The starting design was a 116-residue nanobody set against the homoprotocatechuate degradative operon repressor from Comamonadaceae. All structures and outcomes here came from computational prediction and were not tested experimentally.

Target: MSTAFAHRNLPRLLLQAREAVMAHNRPWLREHGLSDQQWRVLRVLGEHGTVETGRVAREAYILGPSLTGVLARMERDGLVHRTVHPVIPPKVEYRLTELGHSLGESFCGVWRWAERNLDAVATARTAFDARTASSRV

Starting design: QVQLQESGGGLVQAGGSLRLSCAASGNTFSIIFMGWYRQAPGKEREFVAGIIEEEIFYADSVKGRFTISRDNAKNTVYLQMNSLKPEDTAVYYCAAWLEDVGKTYWGQGTQVTVSS

Predicted complex (target, then binder):
Amino acid sequence: MSTAFAHRNLPRLLLQAREAVMAHNRPWLREHGLSDQQWRVLRVLGEHGTVETGRVAREAYILGPSLTGVLARMERDGLVHRTVHPVIPPKVEYRLTELGHSLGESFCGVWRWAERNLDAVATARTAFDARTASSRV
Amino acid sequence: QVQLQESGGGLVQAGGSLRLSCAASGNTFSIIFMGWYRQAPGKEREFVAGIIEEEIFYADSVKGRFTISRDNAKNTVYLQMNSLKPEDTAVYYCAAWLEDVGKTYWGQGTQVTVSS
């Protein structure tokens, strides 16, 4: 009889849930030309409002040279609004447009589901493990 | 990185004119600001004139006498300095601010001397 180690753990379950959500959304993201970096920018701007370019880079964990290309594409797609302030030295800030907020809210629902249901998943796992803790198969 | 090359400085009589130019080369993609600062001996470097995208800015001390312009095809900014005064004597520095690094790059400077 061939047996592999099989055990259930929350980190693996969370990874599987994350991948299921991402797999469901990847075709949609690709259809709209959105990358993981663009999603991180959406979240930073959604959380902080109007943000300078340098802070967007730090909070989204995107290198500055890469970030300008990401932001340019998001601006072209109508997701962000770029403001250049008339000060010396310059100050460049970004905020979400109405379309950008709408897109962010569509995906925020997925993350809120995950947050609301992590405790429920953990509870179900604990109850299952308690019923089967000494079982061997 | 960008490199800035100034030219056009020199000695001129009060009331005269000079035209400075500054050419940017290298990774000029994210330049948002180009402009001029100046530093007289023993003083802090001060803003003179600059362009942010399409908007032009002047220090109050040079308004009406200095005109800044840009040739986008050459990544070059110009400073036309008219009605020069001895107090305009300084080293003039070209500056460019790049959005992607959030940092100002400087030229080596060009001396402008206005004699009375």
């Amino acid at each position: 009889m061939s047996t592999a180690f099989a055990h259930r753990n929350l980190p693996r379950l969370l990874l599987q849930a994350r991948e299921a959500v991402m797999a469901h959304n990847r075709p949609w993201l690709r259809e709209h030309g959105l990358s993981d970096q663009q999603w991180r920018v959406l979240r930073v701007l959604g959380e902080h409002g109007t943000v300078e370019t340098g802070r967007v880079a730090r909070e989204a964990y995107i290198l500055g040279p890469s970030l300008t290309g990401v932001l340019a594409r998001m601006e072209r797609d109508g997701l962000v609004h770029r403001t250049v302030h008339p000060v010396i030295p310059p100050k460049v800030e970004y905020r979400l447009t109405e379309l950008g907020h709408s897109l962010g809210e569509s995906f925020c629902g997925v993350w809120r589901w995950a947050e609301r249901n992590l405790d429920a998943v953990a509870t179900a796992r604990t109850a299952f493990d308690a019923r089967t803790a000494s079982s061997r198969v | 990185q960008v490199q800035l090359q100034e030219s056009g400085g020199g000695l001129v009589q009060a009331g005269g004119s000079l035209r400075l130019s500054c050419a940017a080369s290298g990774n000029t993609f994210s330049i948002i600001f180009m402009g001029w600062y100046r530093q007289a001996p023993g003083k802090e470097r001060e803003f003179v004139a600059g362009i942010i995208e399409e908007e032009i800015f002047y220090a109050d001390s040079v308004k009406g006498r200095f005109t800044i312009s840009r040739d986008n095809a050459k990544n070059t900014v110009y400073l036309q300095m008219n009605s020069l005064k001895p107090e305009d004597t300084a080293v003039y520095y070209c500056a460019a601010w790049l959005e992607d690094v959030g940092k100002t790059y400087w030229g080596q400077g060009t001396q402008v001397t206005v004699s009375s």

Numbering runs sequentially along each chain rather than by an antibody scheme. The binder's Ile32 and Phe33 (CDR1), Phe47 (framework), Ile52 and Phe57 (CDR2) and Trp97 (CDR3) gathered around a target loop bearing Pro86, Ile88 and Pro90. Binder Glu53 and Glu99 formed salt bridges with target Arg82. Glu99 also hydrogen-bonded to target Thr53 and Tyr94, while binder Asp100 rested on target Gly64.

For Glu55→Thr + Asp100→Ser + Val101→Thr, predicted affinity rose. In CDR2, Thr55 settled against target Pro86, which the glutamate had only grazed. Ser100 merely brushed target Gly64, Pro65 and Thr68, and position 101 still had no stable partner. Shedding two negative charges may have helped, though no edit could be credited alone. This variant became the incumbent.

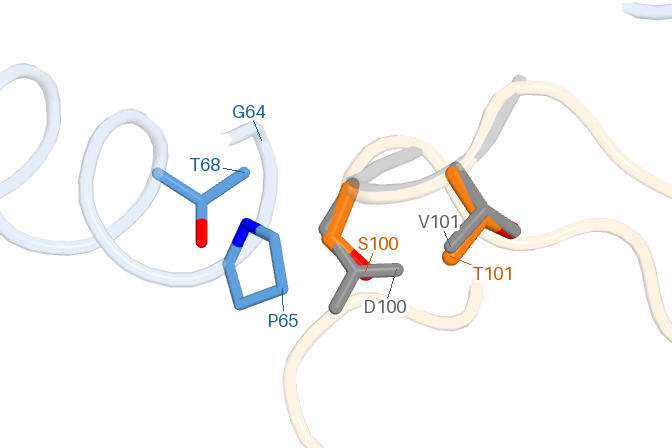
Asp100→Ser and Val101→Thr near target Gly64, Pro65 and Thr68, with old side chains gray, new ones orange and target residues blue. These views use one predicted model apiece and draw its polar contacts as dashes; some don't hold up in repeat predictions, and the text doesn't count them.

Introducing Trp97→Phe + Thr104→Ile was predicted to weaken binding sharply. The smaller ring kept target Pro90 and added Pro89, while CDR3 position 104 stayed off the target. CDR2 lost its contacts with target Val84, Pro86 and Val87, but the cause of so large a drop was unclear.

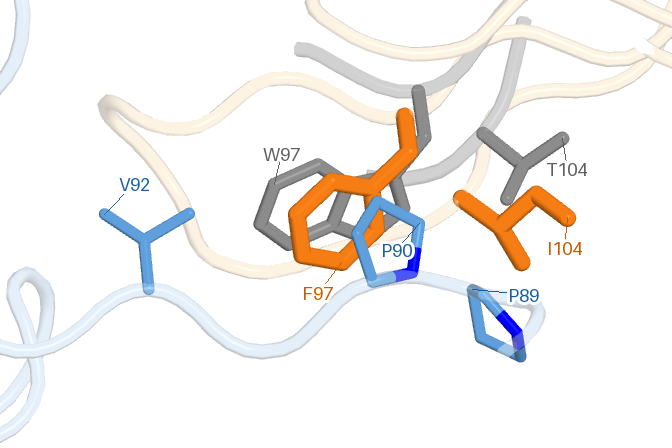
Trp97→Phe and Thr104→Ile, with target Pro89, Pro90 and Val92.

With Trp97→Phe + Gly102→Ser, the binder ended up binding better in the model. Glycine had made no lasting contact, whereas Ser102 lay against target Glu52 and hydrogen-bonded to the backbone of target Gly54, plausibly anchoring CDR3. Phe97 stayed on target Pro90, and binder Ile52 regained target Ile88. The same CDR2 contacts disappeared as in the previous variant, so their loss alone hardly explained that result. Both edits were carried forward.

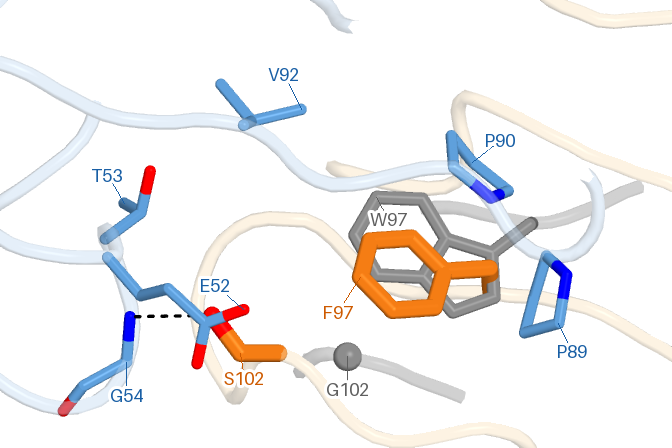
Trp97→Phe and Gly102→Ser, with target Glu52, Gly54 and Pro90.

In the Phe33→Tyr + Ile52→Val + Ser102→Gly variant, predicted recognition of the target was much poorer. Tyr33 kept the phenylalanine's partners, target Ile88 and Pro90. The shorter Val52 traded target Ile88 for Pro86, and Gly102 gave up the backbone hydrogen bond. Added CDR2 packing on target Val84 and Pro86 evidently did not compensate.

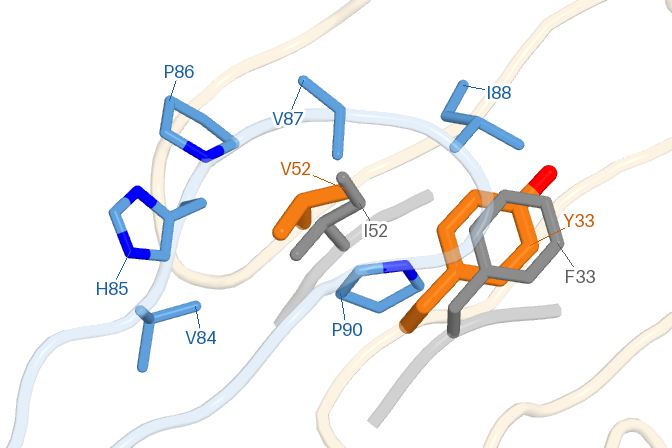
Ile52→Val and Phe33→Tyr, with target Pro86, Ile88 and Pro90.

According to the prediction, Ile52→Val + Ser100→Asp + Ser102→Gly bound far worse than the incumbent. Val52 again let go of target Ile88, the serine's hydrogen bond again vanished, and Asp100 moved from target Gly64 to Thr68. The losses shared with the previous variant were the likeliest causes.

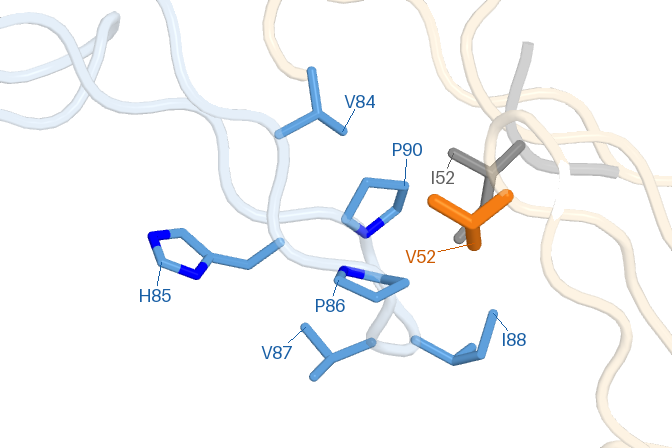
Ile52→Val, with target Val87, Ile88 and Pro90.

Against the target, the Ser100→Val + Thr101→His + Ser102→Glu form was computed to perform far below the incumbent. Val100 remained on target Gly64, but His101 lost the threonine's faint touch on target Gly54 and Arg58. Glu102 held neither of the serine's partners, and its charge may have been repelled by target Glu52.

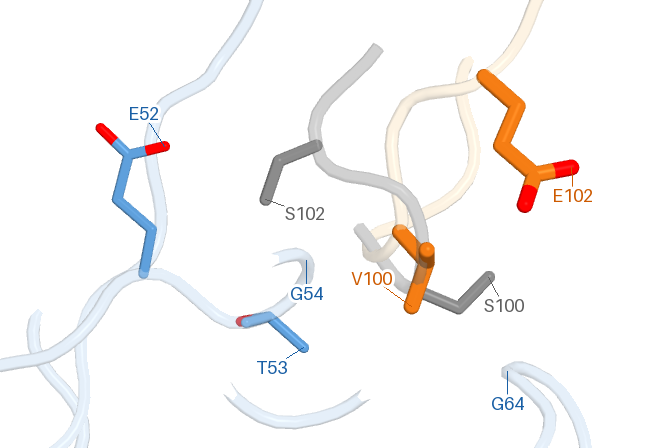
Ser100→Val and Ser102→Glu, with target Glu52, Gly54 and Gly64.

For Ser30→Pro + Ile32→Ser, predicted affinity fell steeply. The variant could not be placed reliably, so its contacts were unknown. Ser30 had only skimmed target Thr68, while Ile32 had leaned on target Pro90. Proline may have distorted CDR1, or serine may have removed a useful hydrophobic surface.

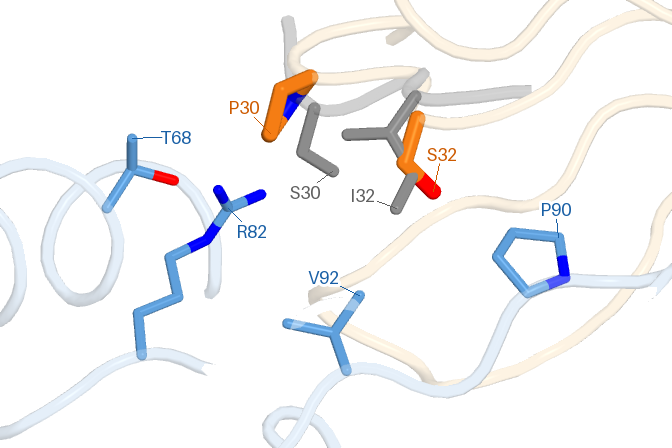
Ile32→Ser and Ser30→Pro laid onto the earlier design's pose, with target Thr68 and Pro90.

Introducing Ile32→Leu + Phe97→Tyr was expected to weaken binding greatly. Both positions kept target Pro90, with Leu32 also touching target Val84 and Val92, and Tyr97 reaching target Pro89. The broader contact did not explain the decline; a changed branch point or an added hydroxyl may have fitted poorly.

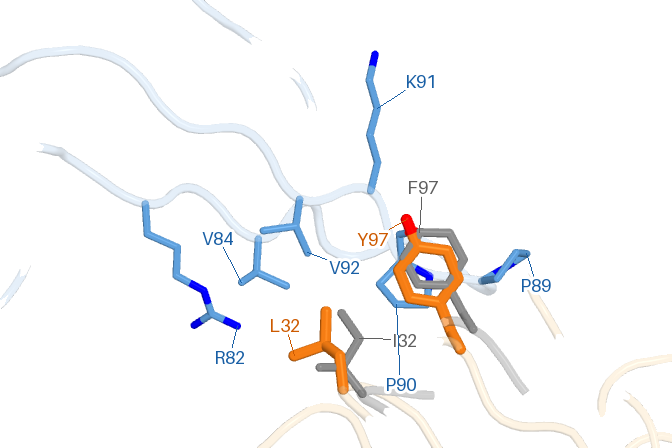
Ile32→Leu and Phe97→Tyr, with target Val84, Pro89, Pro90 and Val92.

With Phe33→Asn + Phe97→Leu, the binder ended up far weaker in the prediction, and its position on the target was uncertain. Both phenylalanines had contacted target Pro90, and Phe33 had also covered target Ile88. Aromatic faces pack well against proline rings, so removing both probably undermined the grip on this loop.

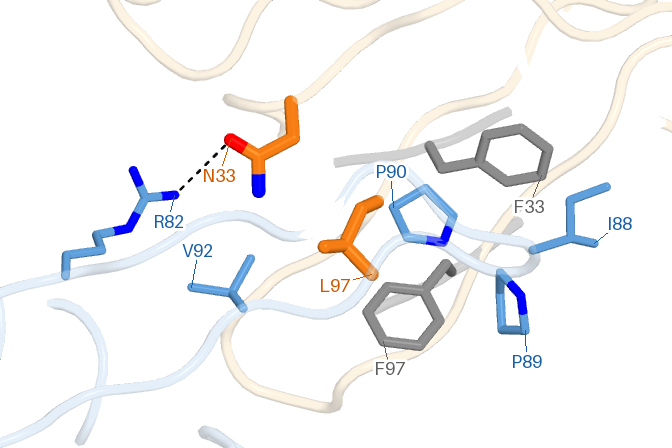
Phe97→Leu and Phe33→Asn, with target Ile88, Pro89 and Pro90.

In the Phe33→Leu + Glu53→Leu + Thr101→Val variant, modelled recognition was much poorer. Leu33 kept target Pro90 but lost Ile88, Leu53 exchanged the salt bridge to target Arg82 for packing on Val84, and Val101 made no stable contact. Binder Phe57 also left target Ile88, and Ser102 lost its hydrogen bond, so the damage appeared widespread.

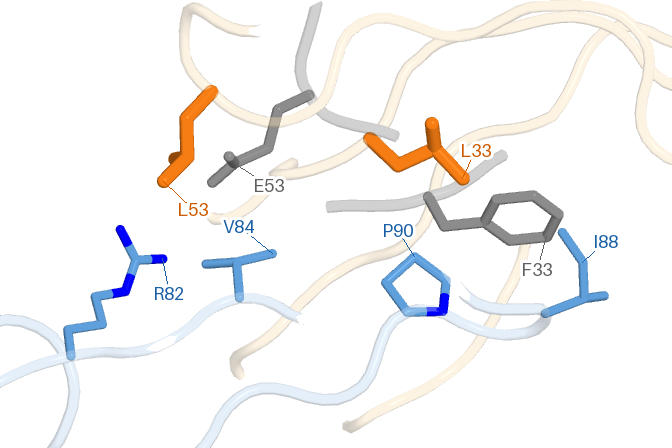
Phe33→Leu and Glu53→Leu, with target Arg82, Val84, Ile88 and Pro90.

The prediction had Glu99→Leu + Ser102→Leu binding far worse than the incumbent, without a trustworthy placement. Glu99 had linked target Thr53, Arg82 and Tyr94, and Ser102 had held the target's Gly54 backbone. Leucine side chains can supply neither hydrogen bonds nor charge, which probably left CDR3 unanchored.

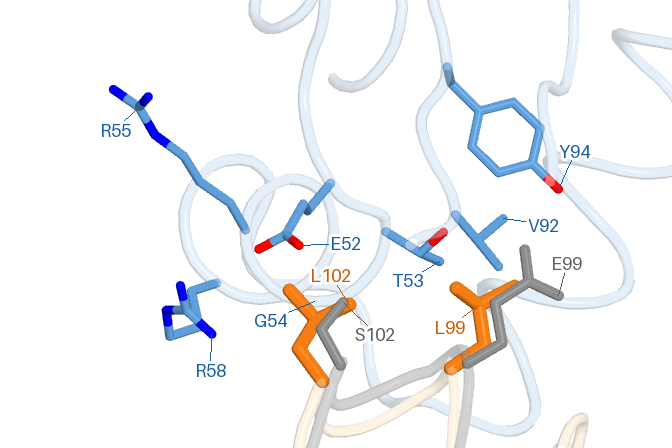
Glu99→Leu and Ser102→Leu laid onto the earlier design's pose, with target Thr53, Gly54 and Tyr94.

The Ile52→Val + Glu53→Val form was computed to perform far below the incumbent. Val52 slid from target Ile88 to Pro86, and Val53 touched target Val84 instead of pairing with Arg82. Ser102 was unedited, suggesting that these CDR2 changes were costly in their own right.

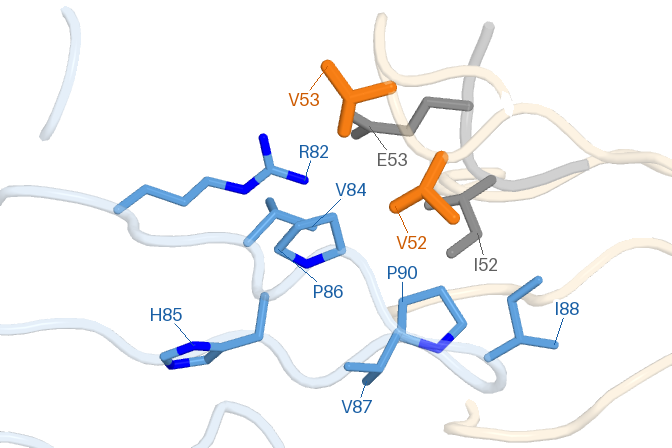
Ile52→Val and Glu53→Val, with target Arg82, Val84, Pro86 and Ile88.

For Ile52→Val + Glu53→Leu + Ser102→Gly, predicted affinity dropped heavily. Binder Val52 and Phe57 both lost target Ile88, and the salt bridge from position 53 and hydrogen bond from position 102 were gone. Once more, hydrophobic contact with target Val84 and Pro86 seemed a poor substitute.

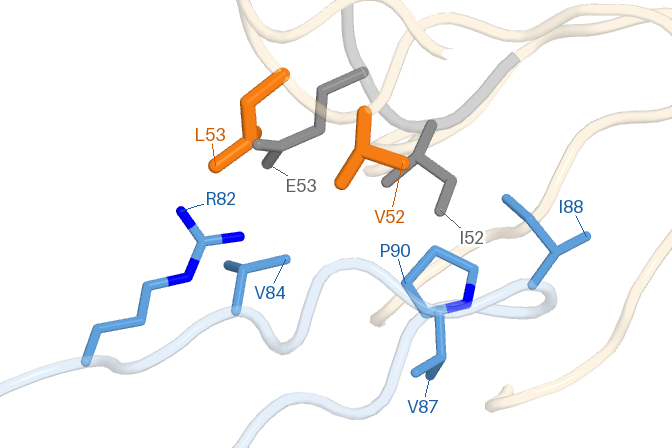
Ile52→Val and Glu53→Leu, with target Arg82, Val84 and Ile88.

Introducing Thr55→Lys + Phe57→Tyr + Ser100→Thr was predicted to improve binding. Position 55 had no stable partner before or after, Tyr57 stayed on target Ile88, and Thr100 stayed on target Gly64. Threonine's extra methyl may have fitted more snugly beside the glycine, but the unchanged contacts did not account for the gain. This variant became the incumbent.

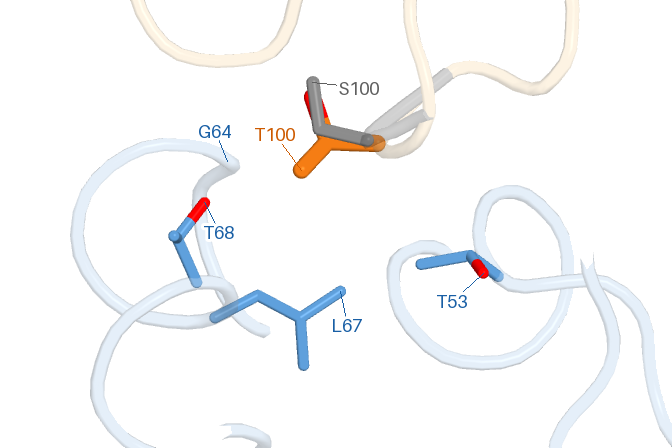
Ser100→Thr, with target Thr53, Gly64, Leu67 and Thr68.

With Phe97→Tyr + Thr100→Asp, the binder ended up binding worse in the model. Tyr97 retained target Pro90, but Asp100 only brushed target Thr53, Gly54, Ala57 and Gly64. A carboxylate without a positive partner may have been unwelcome here, though the tyrosine could have shared the cost.

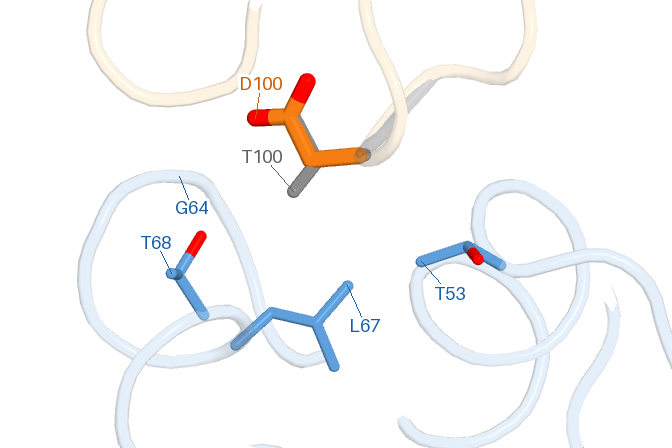
Thr100→Asp, with target Thr53, Gly64, Leu67 and Thr68.

In the Tyr57→Ser + Phe97→Trp + Ser102→Thr variant, predicted recognition was much poorer. Ser57 no longer reached target Ile88, and Thr102 only grazed target Gly54, without the hydrogen bond. Trp97 kept target Pro90 and gained Val92, while binder Ile32 lost Val92 and binder Phe29 left target Gly64, perhaps to accommodate the larger ring.

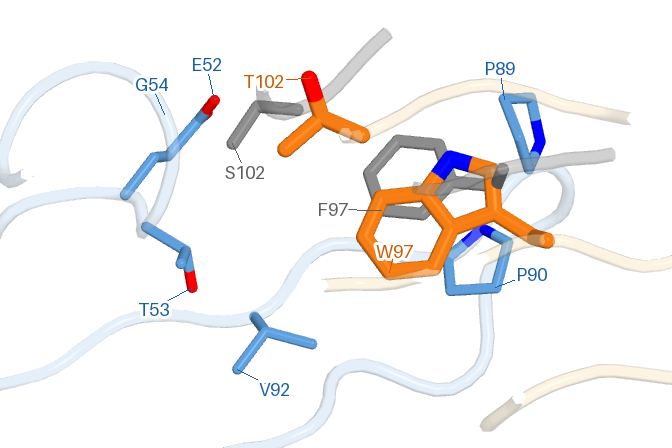
Phe97→Trp and Ser102→Thr, with target Glu52, Gly54, Pro90 and Val92.

The best design overall was therefore the last incumbent, carrying Glu55→Lys + Phe57→Tyr + Trp97→Phe + Asp100→Thr + Val101→Thr + Gly102→Ser relative to the start. It was predicted to bind far better than the starting design, with a confidently modelled interface.

Final design: QVQLQESGGGLVQAGGSLRLSCAASGNTFSIIFMGWYRQAPGKEREFVAGIIEEKIYYADSVKGRFTISRDNAKNTVYLQMNSLKPEDTAVYYCAAFLETTSKTYWGQGTQVTVSS

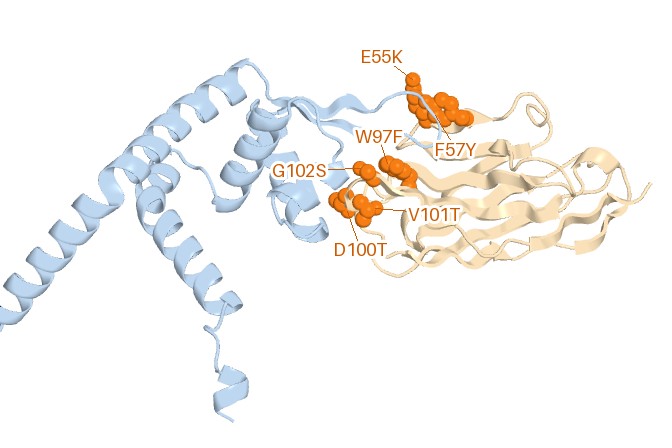
The whole final complex, with the target pale blue, the binder pale orange and side chains that differ from the start as orange spheres.

Every variant combined edits, so preferences at single positions remained inferences. The predictions favored a hydrophobic cradle for target Ile88 and Pro90, built from binder Ile32 and Ile52, phenylalanines at 33, 47 and 97, and an aromatic ring at 57. Beside it, they favored binder Glu53 and Glu99 facing target Arg82, with Glu99 also hydrogen-bonding to target Thr53 and Tyr94. In CDR3 they favored small, uncharged polar residues: Thr100 against target Gly64, which binder Phe29 also covered, and Ser102 bonded to the target's Gly54 backbone.

They disfavored variants that shortened Ile52, removed rings from the cradle, put tyrosine at 33 or 97, made either glutamate hydrophobic, returned aspartate to 100 or replaced Ser102, even with threonine. Extra packing on target Val84 or Pro86 did not make up in the predictions for losing Ile88 contact or the polar anchors.